# Substitutions in an antibody against a heavy-metal-associated domain

A glutamate on one helix of the target sits where both antibody chains meet it, amid other acidic residues and beside loops carrying serine and threonine. The target is a heavy-metal-associated domain-containing protein from Marinilactibacillus, possibly a single domain of it. All structures and binding effects here are computed estimates, not measurements.

Target sequence: MKQQLTIKGMKCEGCVNNVQQNLASISTVEKVSVDLDNQTADVDSLTGITEEEAQEALAATAYQVTAIQ

Starting antibody Fv: VH: QVQLVQSGAEVKKPGASVKVSCRASGYRISDRGISWVRQAPGQGLEWMGWINHPLGETDYSQKLQGRVTMTTDTSTNTVYMELRTLQSDDTAVYYCARELTMKNGDKLLLHMRVWGQGTTVTVSS VL: DVVMTQSPLSLPVTLGQPASISCRSSQSLLSSNGVNQLNWFQQGPGQSPRRLIYKVSERASGVPDRFSGSGSGTDFTLKISRVEAEDVGVYYCMQNLQTPLTFGGGTKVEIK

In silico complex, binder last:
Amino acid sequence: MKQQLTIKGMKCEGCVNNVQQNLASISTVEKVSVDLDNQTADVDSLTGITEEEAQEALAATAYQVTAIQ
Amino acid sequence: QVQLVQSGAEVKKPGASVKVSCRASGYRISDRGISWVRQAPGQGLEWMGWINHPLGETDYSQKLQGRVTMTTDTSTNTVYMELRTLQSDDTAVYYCARELTMKNGDKLLLHMRVWGQGTTVTVSS
Amino acid sequence: DVVMTQSPLSLPVTLGQPASISCRSSQSLLSSNGVNQLNWFQQGPGQSPRRLIYKVSERASGVPDRFSGSGSGTDFTLKISRVEAEDVGVYYCMQNLQTPLTFGGGTKVEIK
Repeated sequence: MKQQLTIKGMKCEGCVNNVQQNLASISTVEKVSVDLDNQTADVDSLTGITEEEAQEALAATAYQVTAIQ
Repeated sequence: QVQLVQSGAEVKKPGASVKVSCRASGYRISDRGISWVRQAPGQGLEWMGWINHPLGETDYSQKLQGRVTMTTDTSTNTVYMELRTLQSDDTAVYYCARELTMKNGDKLLLHMRVWGQGTTVTVSS
Repeated sequence: DVVMTQSPLSLPVTLGQPASISCRSSQSLLSSNGVNQLNWFQQGPGQSPRRLIYKVSERASGVPDRFSGSGSGTDFTLKISRVEAEDVGVYYCMQNLQTPLTFGGGTKVEIK
């Protein structure tokens, strides 16, 4: 299942890696591709994720999920 | 809108088995894992184990190994917990809880988010 | 197994006053990604548990901001800034760093 997240707070390439690692920590997520310029993350998962689940994976970080499509 | 509805109360004799159902609505049980937690009268919460259909995994607490089995029926969107060889100290309220499962190295982090209403199991002579 | 110890066991509180609950773990709850894996659950009378706090200080959806969590390593605290009648019940900490998941013994909050 392929979804795109909009994420506020990504300012550098270190942020990209951090967002990628935290979203990929969701056990059913297979692939994460982060676009710093567009402030998005493309997520490929077995069973989909919700906005709340994505935010839970990014909790205790500076990043905020604002949309999922 | 995610809900977990459990089967009704059970009274059992020592040595018998019980099978508690947990029917999900608002999502498919093939999409997330389920933990089982029990609570003896007047006591705290005890994690029993989990079944994770997306990963094809189960894990049971060491205390209950050999006596507990967790299964799924995707056609009815229902998870089952069977506890065998019941003793009086198995008297408890049994809860199912839906999870988000995350990874931490080789370990899995279980995030229990939505709980069923509980099923009272009484084991008495 | 990680042992979780709560105090106090019973906490009578006047409505509108603060409450504070302590939880200690037998080992650090810090995961390899730098996040402490400590949760708080609330169980009202005759109700199922519900999650209040995860990752030490993050409120679950729908949880009022009068609930806050803090701590690190092995020592954690749940605070209720102004206790309301609906806050009566038993509060449990739980670690989800590793299986078996383990809970504290509970703290019963009641109105005096």

HC and LC denote the heavy and light chains, each numbered sequentially. The glutamate is target Glu56, which initially forms salt bridges with HC Arg113 and LC Arg51. Nearby, HC CDR-H3 hydrogen-bonds to target Ser25 and Ser27. Each step is compared with the parent sequence, the best design so far.

## Step 1: HC Met102 to Leu

Replacing HC Met102 with Leu is predicted to weaken binding greatly. This CDR-H3 methionine rests against target Ser25, Ile26, Glu56 and Ala57, whereas the variant has no reliable binding geometry. Leucine is shorter and branched, and may fit less readily in this parent.

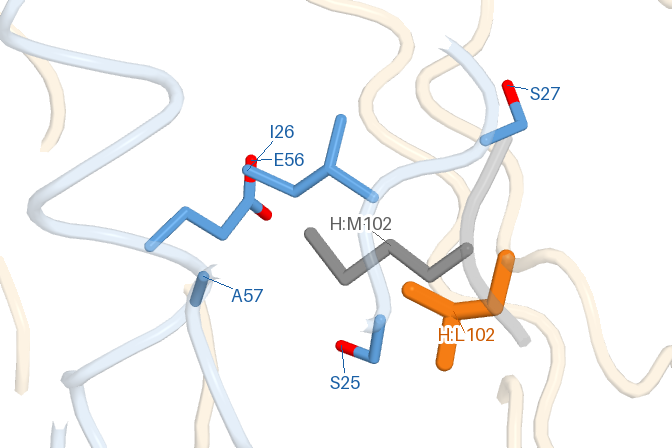
HC Met102 to Leu near target Ser25, Ile26, Glu56 and Ala57, with the old side chain gray, the new one orange and the target blue. These views use one predicted model apiece and draw its polar contacts as dashes; the description keeps to bonds found in a majority of the models.

## Step 2: HC Arg113 to Ile and LC Tyr54 to Met

With HC Arg113 changed to Ile and LC Tyr54 to Met, the modelled interaction gets weaker. Isoleucine cannot replace the CDR-H3 arginine's salt bridges to target Glu52 and Glu56. In the LC framework, methionine keeps the tyrosine's contact with target Glu56 but loses Ala59. Lost charge pairing is a plausible cause, although either substitution could contribute.

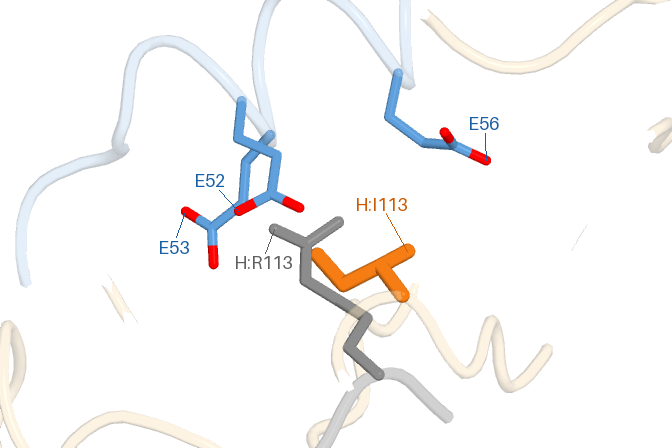
HC Arg113 to Ile beside target Glu52, Glu53 and Glu56.

## Step 3: LC Ser61 to Asn

LC Ser61 to Asn leaves predicted affinity about the same. The CDR-L2 serine only grazes target Glu52, while asparagine hydrogen-bonds to it. Such a bond may merely replace one with water. The parent remains the starting sequence.

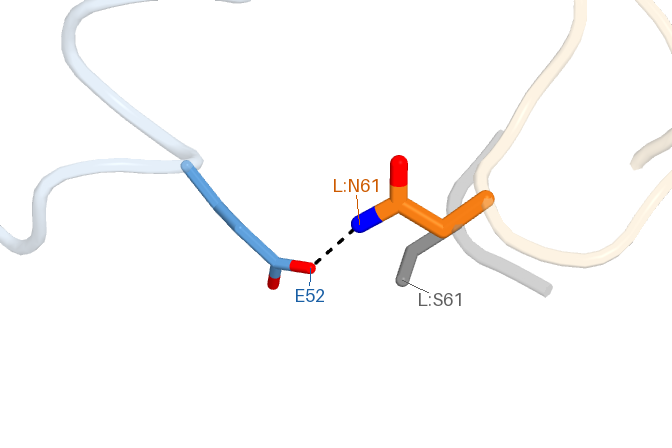
LC Ser61 to Asn beside target Glu52.

## Step 4: HC Lys103 to Gln

Changing HC Lys103 to Gln is expected to reduce affinity sharply. This CDR-H3 lysine lies against target Ser27 and makes a backbone-to-backbone hydrogen bond with Ser25. The variant cannot be placed confidently, although glutamine has the same backbone, which suggests that lysine's reach or charge matters.

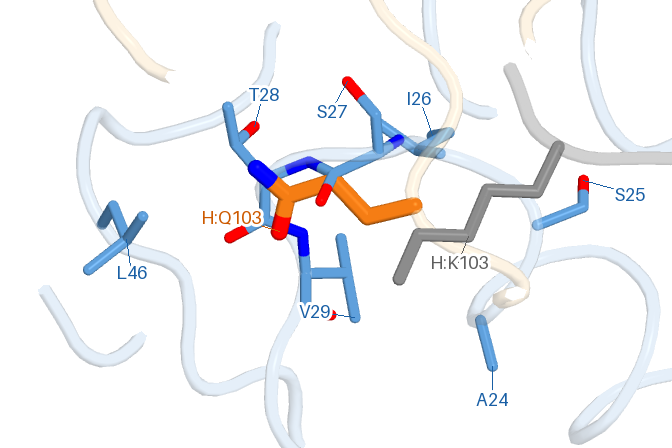
HC Lys103 to Gln, overlaid on the parent's pose near target Ser25 and Ser27.

## Step 5: LC Tyr54 to Phe

The modelled interaction is essentially unchanged by LC Tyr54 to Phe, which is not kept. Both rings lie against target Glu56 and Ala59, so the hydroxyl appears dispensable.

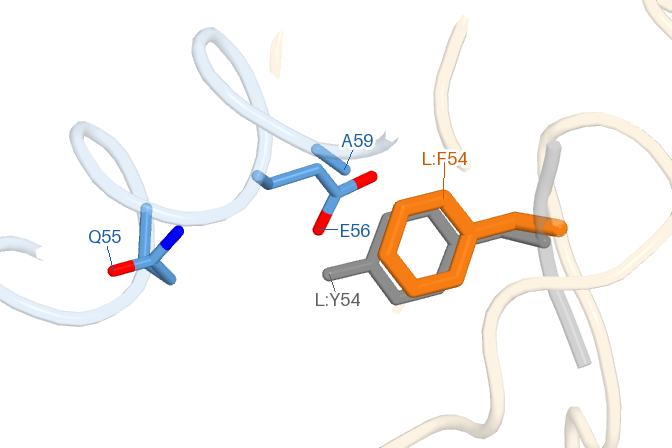
LC Tyr54 to Phe beside target Glu56 and Ala59.

## Step 6: HC His111 to Tyr

The HC His111 to Tyr variant is predicted to bind more tightly and becomes the parent. The CDR-H3 histidine touches and hydrogen-bonds to target Glu56, yet tyrosine makes no lasting target contact. The contacts do not explain the gain; the larger ring might support the loop's shape.

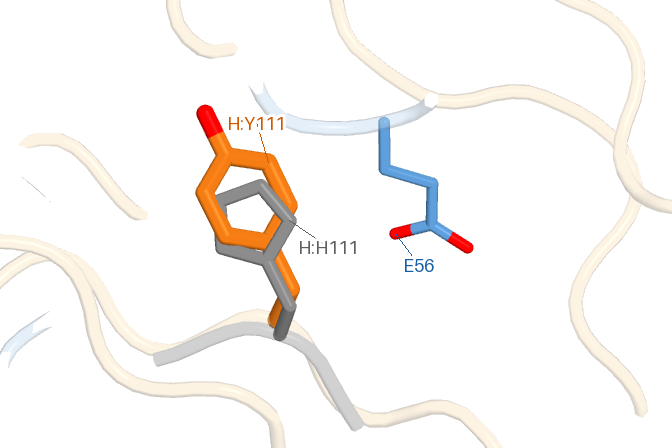
HC His111 to Tyr near target Glu56.

## Step 7: HC Lys103 to Leu

HC Lys103 to Leu makes the modelled interaction much weaker. Lysine's contacts with target Ser25 and Ser27 give way to an uncertain arrangement. A hydrophobic side chain alone seems insufficient here.

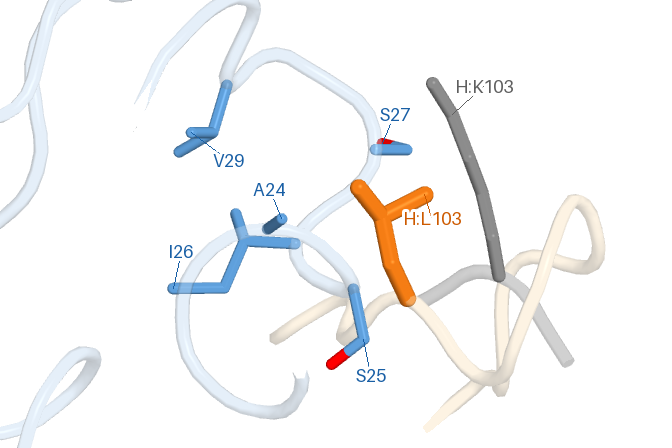
HC Lys103 to Leu, overlaid on the parent's pose near target Ser25 and Ser27.

## Step 8: HC Leu55 to Tyr

Substituting Tyr for HC Leu55 is expected to reduce affinity. The CDR-H2 leucine touches target Ser27, whereas tyrosine meets Thr28, and neighbouring HC Pro54 loses its own contact with that threonine. The bulky ring may disturb the fit against this loop.

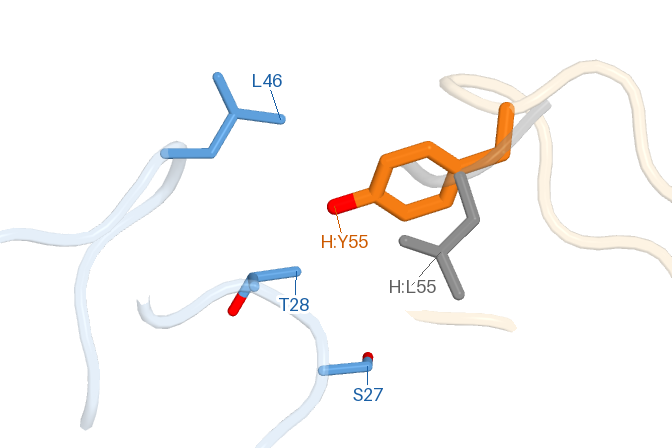
HC Leu55 to Tyr beside target Ser27 and Thr28.

## Step 9: HC Pro54 to Val

HC Pro54 to Val is expected to enhance affinity and is carried forward. Proline contacts target Thr28 and Thr47, while valine contacts Leu46 and Thr47. Valine offers a compact nonpolar surface and frees the backbone from proline's ring, either of which could help CDR-H2 settle.

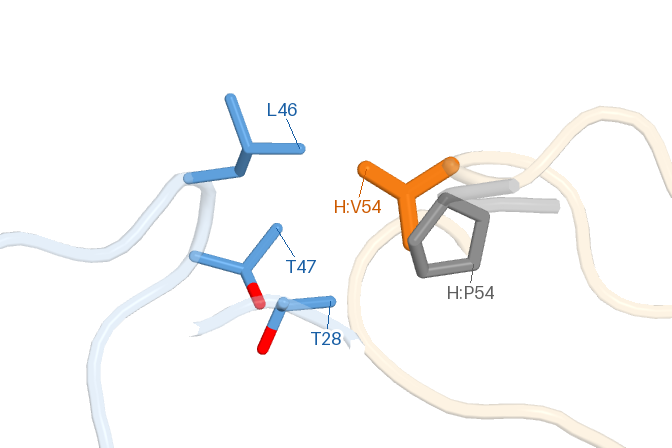
HC Pro54 to Val beside target Thr28, Leu46 and Thr47.

## Step 10: HC Arg32 to Lys and LC Val56 to Ala

Combining HC Arg32 to Lys with LC Val56 to Ala gives a variant predicted to bind far more weakly. In CDR-H1, lysine preserves the salt bridge to target Glu53 and the hydrogen bond to the Gly48 backbone, but loses the bond to Thr47. HC Asp31 also loses its backbone bond to that threonine.

Arginine's broad guanidinium group may be needed to span these partners. However, LC position 56, in CDR-L2, could act indirectly despite having no persistent target contact in either form.

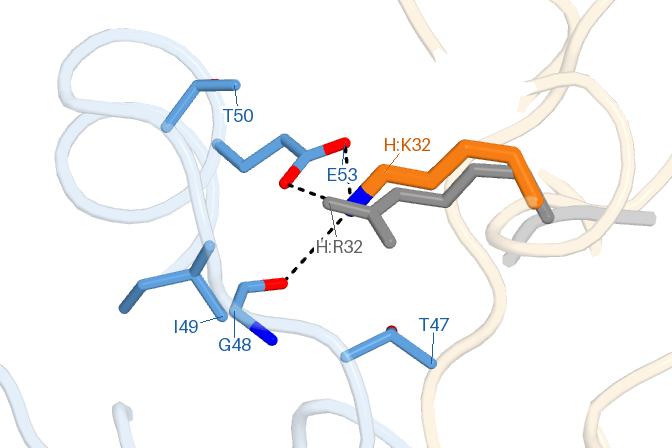
HC Arg32 to Lys beside target Thr47, Gly48 and Glu53.

## Step 11: HC Thr101 to Val and LC Glu58 to Asn

Together, HC Thr101 to Val and LC Glu58 to Asn have little effect on predicted binding, and neither is kept. The CDR-H3 hydrogen bonds to target Ser27 come from the backbone, so valine retains them. In CDR-L2, asparagine touches target Ala59 just as glutamate does.

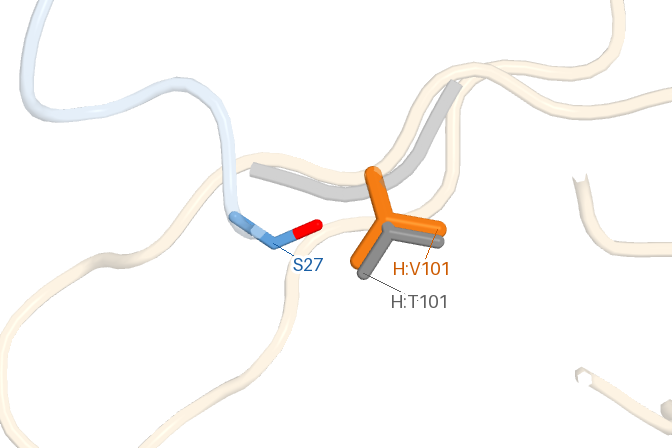
HC Thr101 to Val beside target Ser27.

## Step 12: HC Lys103 to Ser

With Ser replacing HC Lys103, expected affinity falls steeply. In this parent, lysine also hydrogen-bonds to the backbone of target Ala24, while the variant has no dependable placement. Like glutamine and leucine, serine lacks the long, positively charged side chain that this loop seems to favor.

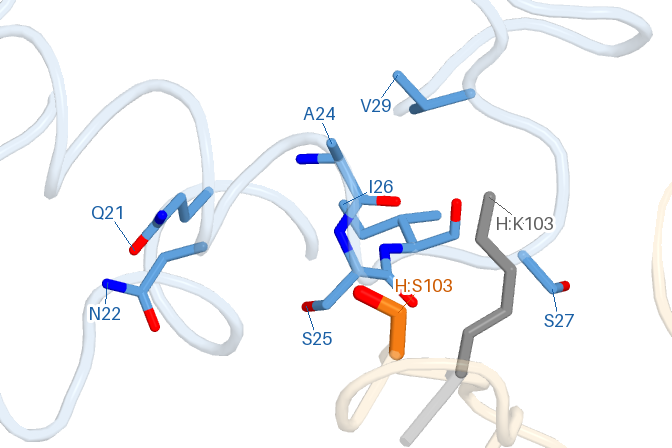
HC Lys103 to Ser, overlaid on the parent's pose near target Ala24, Ser25 and Ser27.

## Step 13: HC Asn52 to Leu and HC Glu99 to Thr

The modelled interaction gets stronger with HC Asn52 to Leu and HC Glu99 to Thr, and the pair joins the parent sequence. Neither original residue holds a steady contact with the target. Leu52, in CDR-H2, just brushes target Ser27, while Thr99, in CDR-H3, remains out of contact.

Nearby, HC Leu55 gains contact with target Thr28, HC Lys103 rests against Ser25, and HC Thr101 adds a side-chain hydrogen bond to Ser27. Other contacts lapse, including HC Val54 with target Leu46. The loops may be better seated, and removing a negative charge may suit this acidic site, but neither substitution can be credited alone.

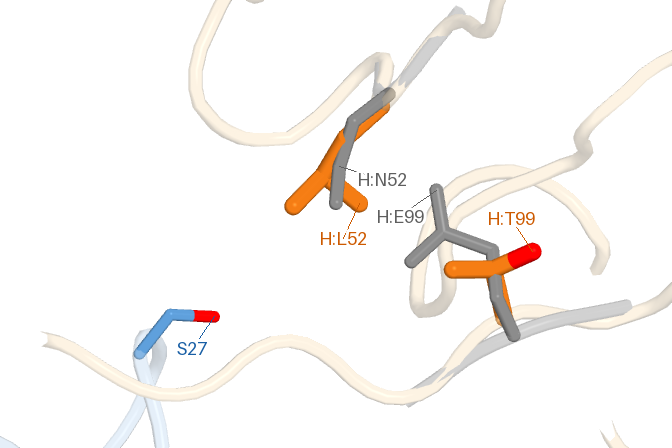
HC Asn52 to Leu and HC Glu99 to Thr, shown with target Ser27.

## Step 14: HC Thr101 to Val

On its own, HC Thr101 to Val leaves predicted affinity much as it is, so threonine stays. Valine trades the hydroxyl's hydrogen bond to target Ser27 for nonpolar contact and keeps the backbone bonds. Those appear to be this position's main contribution.

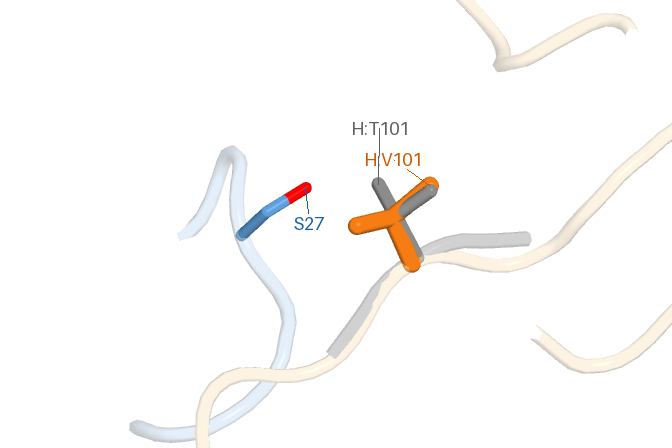
HC Thr101 to Val beside target Ser27.

## Step 15: HC Met102 to Leu

In the current parent, HC Met102 to Leu is predicted to bind about equally well and is not adopted. Methionine contacts target Ile26, Glu56 and Ala57, whereas leucine contacts Ser25 and Ile26. The contrast with step 1 suggests that the intervening substitutions make the interface more tolerant. A substitution's effect can depend on its background.

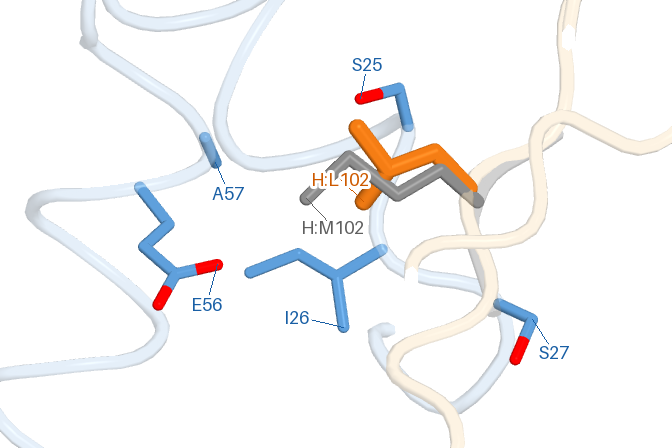
HC Met102 to Leu among target Ser25, Ile26, Glu56 and Ala57.

## Step 16: HC Met102 to Asn

HC Met102 to Asn is expected to reduce affinity severely, and no convincing bound arrangement emerges. Asparagine is close to leucine in size but polar, so the patch around target Ile26 and Ala57 probably requires a hydrophobic partner.

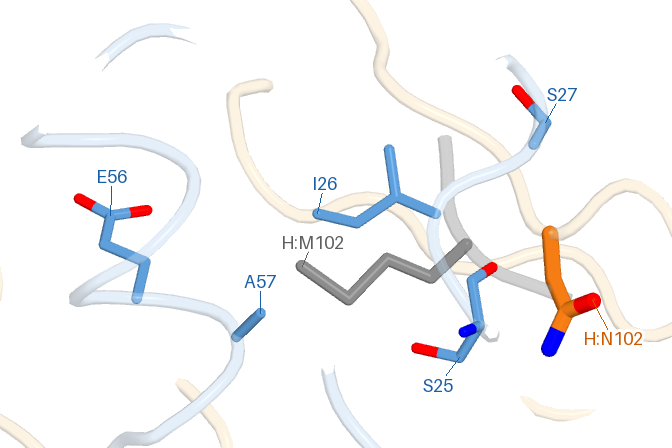
HC Met102 to Asn near target Ile26, Glu56 and Ala57.

## Step 17: LC Glu58 to Asn

LC Glu58 to Asn makes no appreciable difference to the modelled interaction, and glutamate stays. Asparagine keeps the contact with target Ala59 but loses a hydrogen bond to the Ala60 backbone, which apparently contributes little.

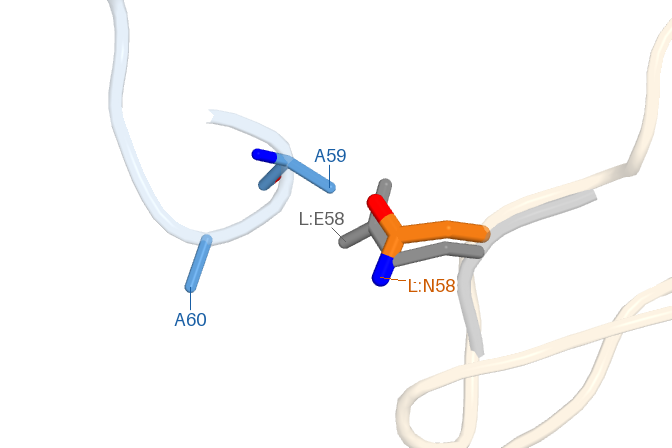
LC Glu58 to Asn beside target Ala59 and Ala60.

## The resulting design

The best design carries HC Asn52 to Leu, Pro54 to Val, Glu99 to Thr and His111 to Tyr, with LC unchanged. It is predicted to bind far more tightly than the starting antibody, with a confidently modelled interface.

Final sequence: VH: QVQLVQSGAEVKKPGASVKVSCRASGYRISDRGISWVRQAPGQGLEWMGWILHVLGETDYSQKLQGRVTMTTDTSTNTVYMELRTLQSDDTAVYYCARTLTMKNGDKLLLYMRVWGQGTTVTVSS VL: DVVMTQSPLSLPVTLGQPASISCRSSQSLLSSNGVNQLNWFQQGPGQSPRRLIYKVSERASGVPDRFSGSGSGTDFTLKISRVEAEDVGVYYCMQNLQTPLTFGGGTKVEIK

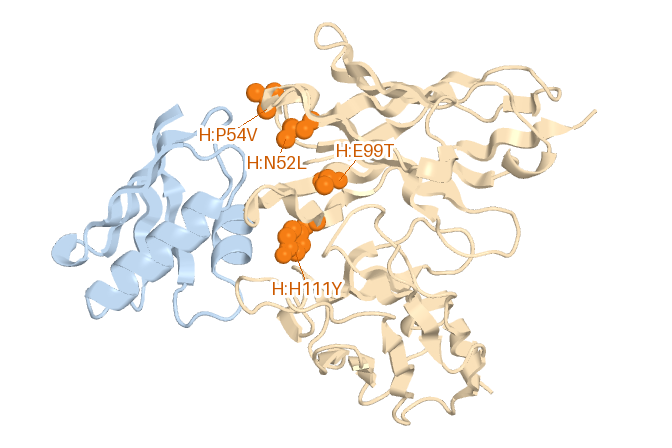
The final complex, with the target pale blue, the antibody pale orange and the substituted side chains as orange spheres.

## What this target wants

The predictions favor positive charge facing target Glu52, Glu53 and Glu56, supplied by HC Arg32, Arg98 and Arg113 and LC Arg51. Along the target's Ser25 to Ser27 loop, they favor backbone hydrogen bonds from HC positions 101 and 103, with lysine at 103. HC position 102 needs a hydrophobic side chain against target Ile26, and methionine is the more dependable choice.

Aliphatic HC Val54 and Leu55 suit target Thr47, Ser27 and Thr28, while either Tyr or Phe at LC position 54 covers target Glu56 and Ala59. HC Tyr111 and the pairing of HC Leu52 with Thr99 are also favored, despite little direct contact.

The predictions argue against replacing HC Lys103, placing a small polar residue at HC position 102, or putting a bulky ring at HC position 55. Changing HC Arg32 or Arg113 also looks risky, though each is tested only alongside another substitution. An extra hydrogen bond at the rim is not, by itself, expected to enhance affinity.